# A helical minibinder against a Mur ligase domain

The starting design is a 67-residue minibinder that lays two helices against its target, a Mur ligase C-terminal domain-containing protein from Akkermansiaceae.

Target: MERDTSLRGLHNIENTMAAFAACKAIGISAKTMREALHGYAPPPHRCELIATLDGVEYLNDSKATNLHALESALRSQTRPIVLIAGGKDKGLDYSSVVPLLKEKALATITFGQIARPLAALFSNAVASQSVLTLAEAVTAARSLAPHGSTILLSPGTSSFDQFTGYEQRGNAFRDIVHQLR

Starting design: SLERRQRRVQRVQKRLKIAIDVARERAPGASGREREALERLIEILLDILSDLDEEDEILEAERRRQQ

A model of the two together, with the target as the first chain:
């Protein structure tokens, strides 16, 4: 069979050597994992700048399928943000994100299966509203984002409620933003 | 089996989360060069973790179909 599983599976064969043998059993080094694989370049869908429209940057971080990735994306932002987050309910506890939002965000728009409870939680930090679809989220975020800010898609969970994976979610975001031009 | 494969994926996810947490704790106190390396390592680990998240979910769905 002409299946793509071998390309994808071998990409992560032994899950990249069990993630460098769990960073060498938590001692890390090996000269800090060969200086974190010298020249590493982030893949598509990781805080990828896809447009700047009317002074607003649009960042695609659809690969943020977990809390650690969402937290990383928020910590890296230097401009005020409107966060688009949400997706499939995996029972994750997003409480750790609230202080980061208070520091970094102007507002949040939540979508997908967890939209309502996520907006309720995030409202403890900033104005937050829930919508159903990613397209609606982009529309709402655009109406809130001032010049000099960033609209950041960093969902923090699985895309499988509405998409076939984070790649399709990221491509949808890119297509929606492209149509705003 | 699907159960065995999923358990292996979940073990690696758990170890990666710990490694990310440890790297985050060490980075602020590290020298500039080591700090930058730790920050890059965190991004690499997050990249791998995201793919494992999807693999775990695919396996869970398949297990539920087979009962």
């Amino acid at each position: 069979m002409e299946r793509d599983t071998s390309l994808r599976g071998l990409h992560n064969i032994e899950n990249t050597m069990a993630a460098f043998a769990a960073c060498k059993a938590i001692g890390i080094s090996a000269k800090t994992m060969r200086e974190a694989l010298h020249g590493y370049a982030p893949p598509p869908h990781r805080c990828e700048l896809i447009a700047t429209l009317d002074g607003v940057e649009y960042l695609n971080d659809s690969k943020a399928t977990n809390l650690h990735a969402l937290e990383s994306a928020l910590r890296s932002q230097t401009r005020p943000i409107v966060l688009i987050a949400g997706g499939k309910d995996k029972g994750l506890d997003y409480s750790s994100v609230v202080p980061l939002l208070k520091e970094k965000a102007l507002a949040t728009i939540t979508f997908g299966q967890i939209a309502r409870p996520l907006a309720a939680l995030f409202s403890n930090a900033v104005a937050s509203q829930s919508v159903l679809t990613l397209a609606e989220a982009v529309t709402a975020a655009r109406s809130l984002a001032p010049h000099g800010s960033t609209i950041l898609l960093s969902p923090g969970t699985s895309s499988f409620d509405q998409f076939t994976g984070y790649e399709q979610r990221g491509n949808a975001f890119r297509d929606i933003v492209h149509q705003l031009r | 089996s699907l159960e065995r494969r999923q358990r292996r994926v979940q073990r690696v996810q758990k170890r990666l989360k710990i490694a990310i947490d440890v790297a985050r704790e060490r980075a602020p106190g590290a020298s500039g060069r080591e700090r930058e390396a730790l920050e890059r390592l965190i991004e690499i680990l997050l990249d791998i973790l995201s793919d494992l998240d999807e693999e775990d979910e695919i396996l869970e769905a398949e297990r539920r179909r087979q009962q």

Binder helix 2 supplies most of the interface, running from a hydrophobic patch around target F20, past polar T65 and N66, to K88 and F160. Helix 1 lies alongside, touching target H68. All structures and binding effects here are computed, with nothing measured experimentally. Each step mutates the parent, the best design so far.

## Target H68 and the hydrophobic patch

K17R produces essentially unaltered predicted binding. Arginine rests against target H68 as lysine does and keeps the positive charge, although binder R24 stops packing on that histidine.

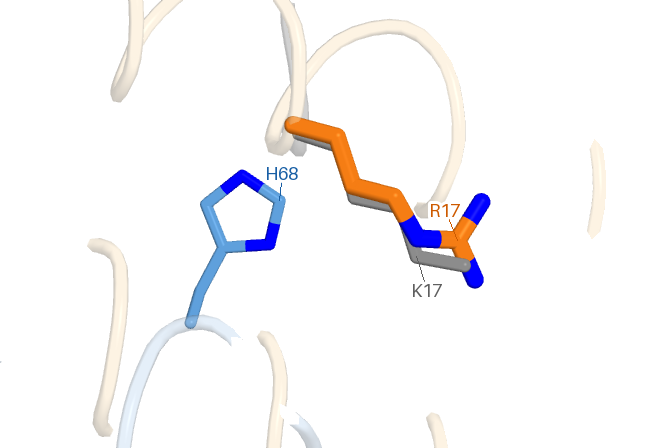
K17R beside target H68, with the old side chain gray, the new one orange and target residues blue. The close-ups each come from a single predicted structure, whose polar contacts are dashed; only those that persist from model to model count as bonds in the text.

Taken on its own, L41Y appears binding-neutral in the model. Leucine nestles among target F20, C23, I28 and M33, whereas the larger, more polar tyrosine meets A19 and A22 in a shifted pose. One set of nonpolar contacts may simply replace another.

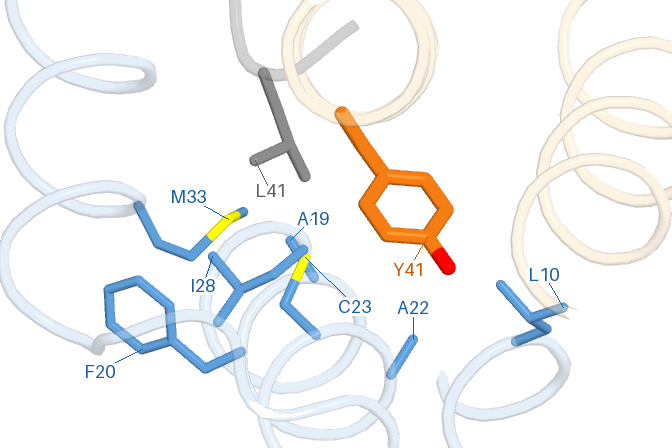
L41Y among target A19, F20, A22, C23, I28 and M33.

Predicted affinity for G29R+L41W is improved, and this variant becomes the parent. Binder position 29 has no steady contact before or after. The pose shifts, and tryptophan gives up leucine's packing to graze target L37. These contacts do not explain the gain, and neither mutation can be credited alone.

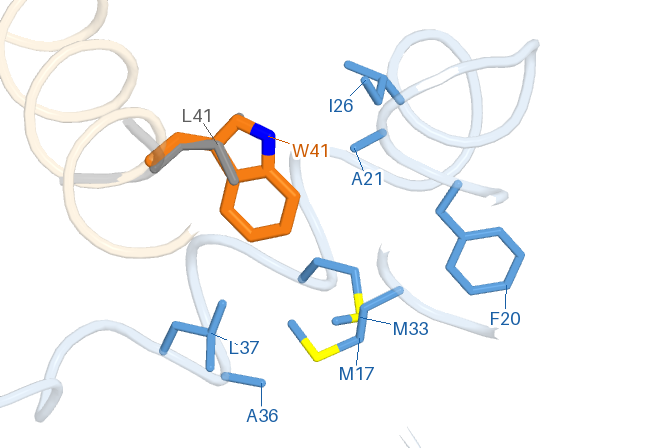
L41W with target F20, M33, A36 and L37 among its neighbors.

## The ends of the helices and the connecting loop

E54D produces tighter predicted binding and is carried forward. The shorter aspartate loses target G165 but keeps the packing on F160 and Y166 and the hydrogen bond to the Y166 backbone. The benefit may come from the accompanying shift in pose: binder L16 reaches target M17, and hydrogen bonds form to target S72 and R46.

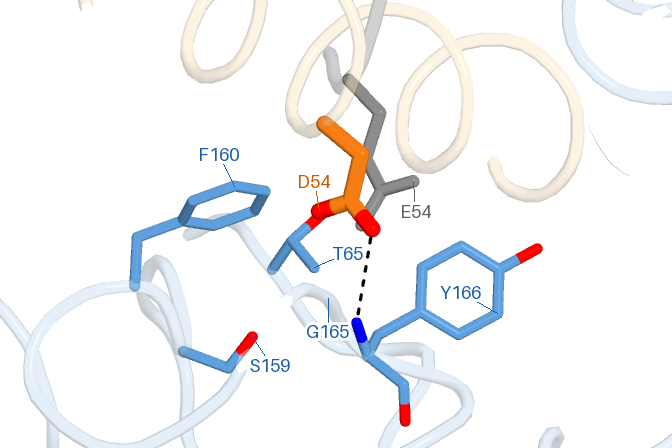
E54D beside target F160, G165 and Y166.

By itself, R26F appears to disfavor modelled binding. Phenylalanine packs against target K24, where arginine places a like charge. Removing that repulsion would ordinarily help, so the contacts leave the loss unexplained.

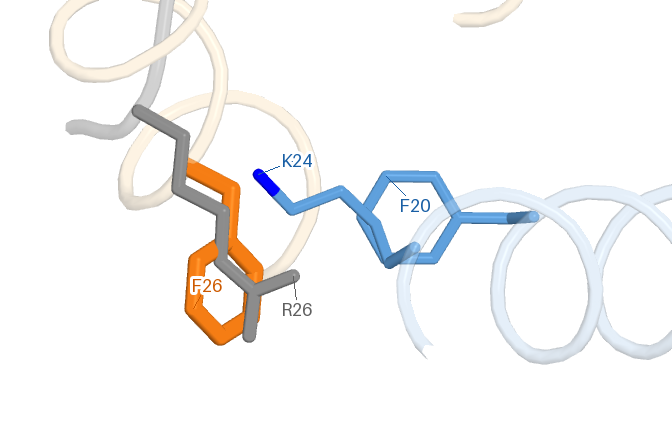
R26F near target F20 and K24.

Predicted affinity for L46W+E57R is severely compromised, and the variant cannot be placed reliably. In the parent, L46 packs against target H68 and A69, while E57 forms salt bridges with target K88 and K90. Crowding by tryptophan and repulsion of arginine are both plausible, but this step cannot separate them.

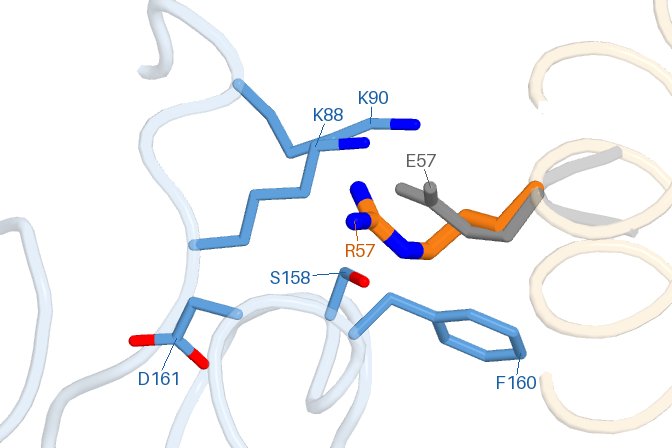
E57R laid onto the parent's pose, near target K88, K90, S158 and F160.

A30S produces little change in expected binding, so the parent stays. Neither residue at this binder loop position holds a target contact, which probably explains the tolerance.

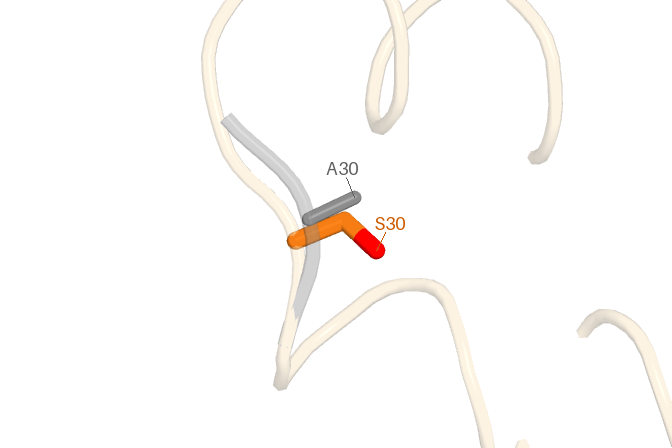
A30S, with the parent laid onto the new pose and no target residue close enough to draw.

## Along helix 2

Taken alone, R40Q is predicted to be binding-neutral. Glutamine loses arginine's packing against target L37 and Y40. Elsewhere, hydrogen bonds to target R46 give way to a salt bridge from binder E43, and binder W41 settles against target L37, perhaps compensating.

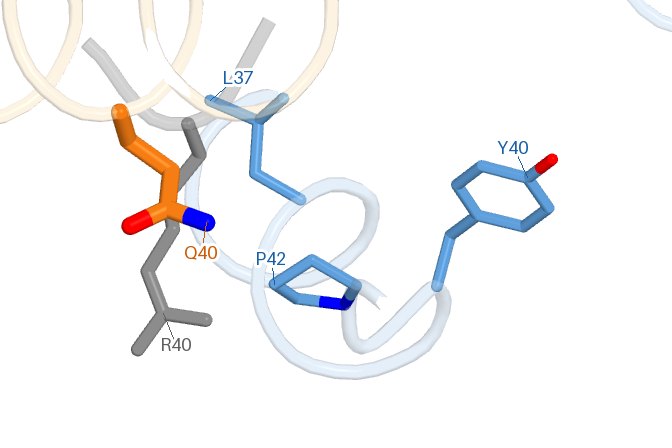
R40Q beside target L37, Y40 and P42.

Computed affinity for E43K+D53E is greatly reduced. Binder position 43 loses its contact with target Y40, and the longer acid at 53 keeps a hydrogen bond to target N66 but loses T65. The pose shifts, and helix 1 loses contacts too. Either the reversed charge or the added length could be responsible.

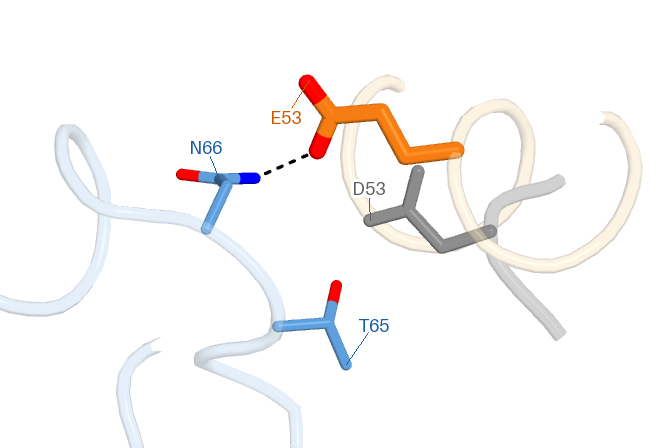
D53E beside target T65 and N66.

V12A+E57D leaves predicted binding about the same. Alanine gives up valine's faint contact with target I13. Despite a shifted pose and less packing, aspartate retains the salt bridges to target K88 and K90 and the hydrogen bond to S158, suggesting that charge matters more than length here.

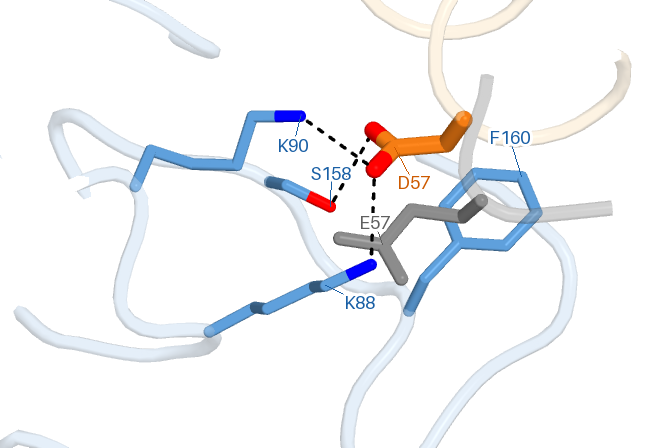
E57D among target K88, K90, S158 and F160.

On its own, L46I appears to favor modelled binding, and it joins the parent. Both isomers pack against target H68 and A69. Hydrogen bonds to target R46 from this position's backbone and binder S50 disappear, while binder E43 gains a salt bridge to R46 and a hydrogen bond to target S72. Branching nearer the backbone may encourage this rearrangement.

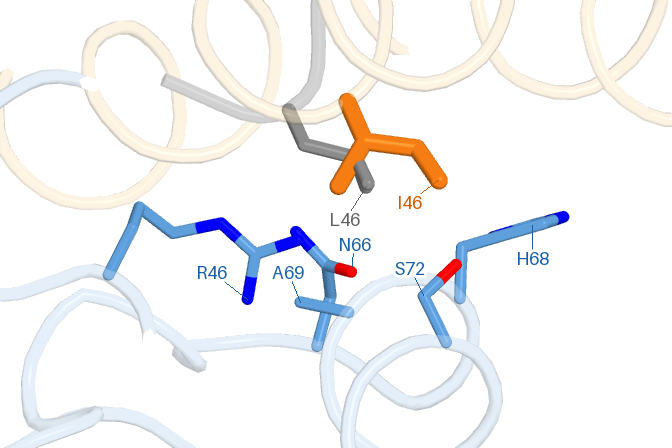
L46I near target R46, H68, A69 and S72.

## The contact face of helix 1

Predicted affinity for L16R is compromised. Leucine packs against target M17, whereas arginine only brushes T32 in a shifted pose. A charged group is probably a poor partner for that nonpolar methionine.

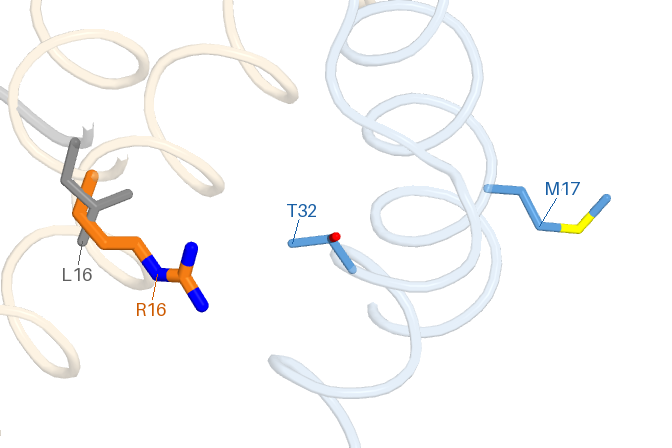
L16R with target M17 and T32.

R24V+D51L produces weaker predicted binding. Valine loses arginine's salt bridge to target E71 and its hydrogen bonds to S72 and the H68 backbone. Leucine touches target Y166 but cannot reproduce aspartate's hydrogen bond to it or the salt bridge with K63. The pose shifts, and either set of lost polar contacts could account for the decline.

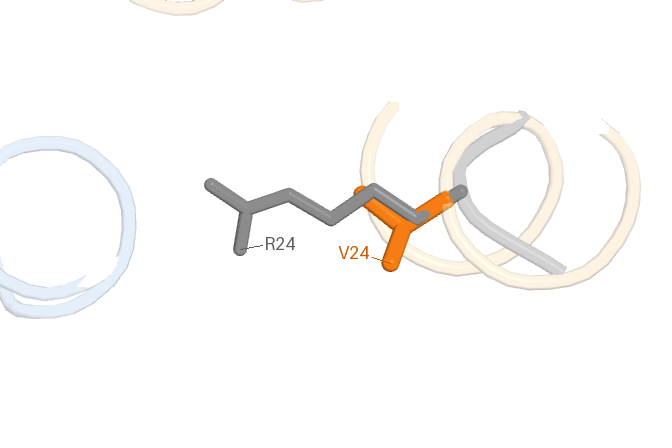
R24V, with the parent laid onto the new pose and no target residue close enough to draw.

## The start and middle of helix 2

In isolation, R33Y appears binding-neutral in the model. Arginine packs against target R34 and makes a backbone hydrogen bond to it, while tyrosine merely grazes target E35 as the pose shifts. Relief of repulsion between the arginines may offset the lost contacts.

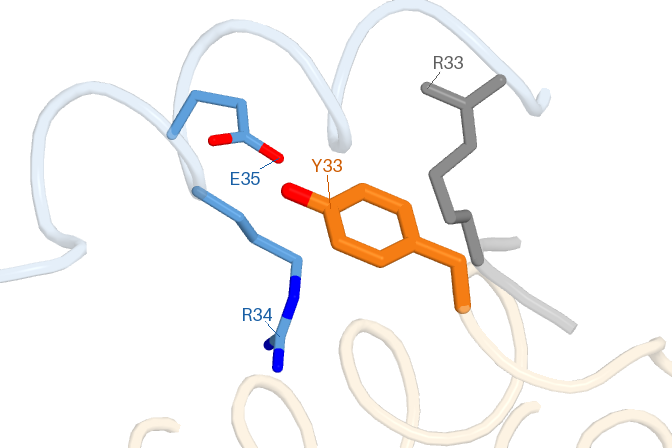
R33Y near target R34 and E35.

Expected affinity for A19Y+D47M is essentially unaltered. Tyrosine reaches target F20, where the parent's alanine has no steady contact. Methionine keeps aspartate's packing on target P43 and R46 and adds K63, but sacrifices the hydrogen bond to Y40 and the salt bridge to R46. New packing may balance the polar losses.

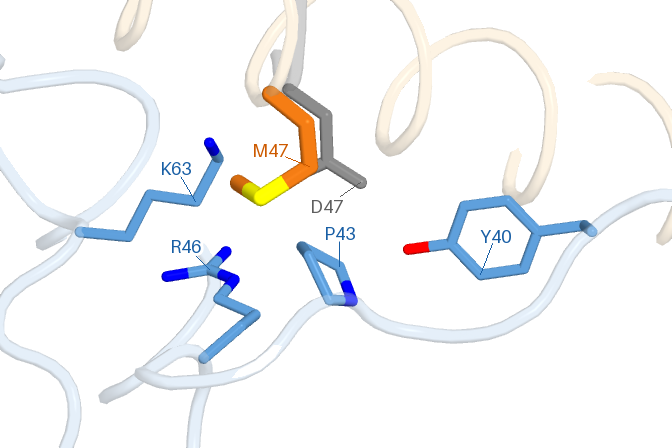
D47M among target Y40, P43, R46 and K63.

## The whole interface

The best design carries G29R+L41W+L46I+E54D. It is predicted to bind far better than the starting design, with a confidently modelled interface in which binder W41 now rests against target F20 and L37.

Final design: SLERRQRRVQRVQKRLKIAIDVARERAPRASGREREALERWIEILIDILSDLDDEDEILEAERRRQQ

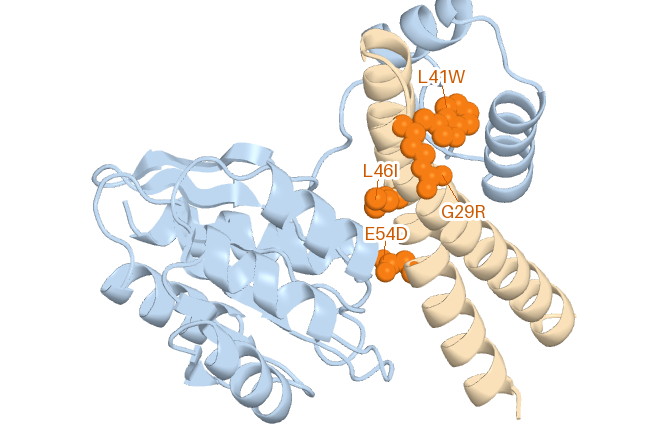
The final complex, with the target pale blue, the binder pale orange and side chains that differ from the start as orange spheres.

The predictions favor a binder that pairs hydrophobic packing with an acidic stretch of helix 2. Binder L16 covers target M17, W41 and I44 lie against target L37, and isoleucine at 46 does better than leucine beside target H68 and A69. The support for W41 comes only in combination with R29.

Among the binder's acids, the predictions prefer aspartate at 54, beside target F160 and Y166, and accept either acid at 57, facing target K88 and K90. They also favor keeping binder E43 for target R46, D51 for target K63, D53 for target T65 and N66, and the basic R24 for target E71, although this evidence comes from paired mutations.

Binder positions 17, 30, 33 and 40 tolerate the substitutions tried. The changes predicted to be worth avoiding are arginine at 16, phenylalanine at 26, and combinations that reverse the charge of interface acids or strip the polar contacts from positions 24 and 51.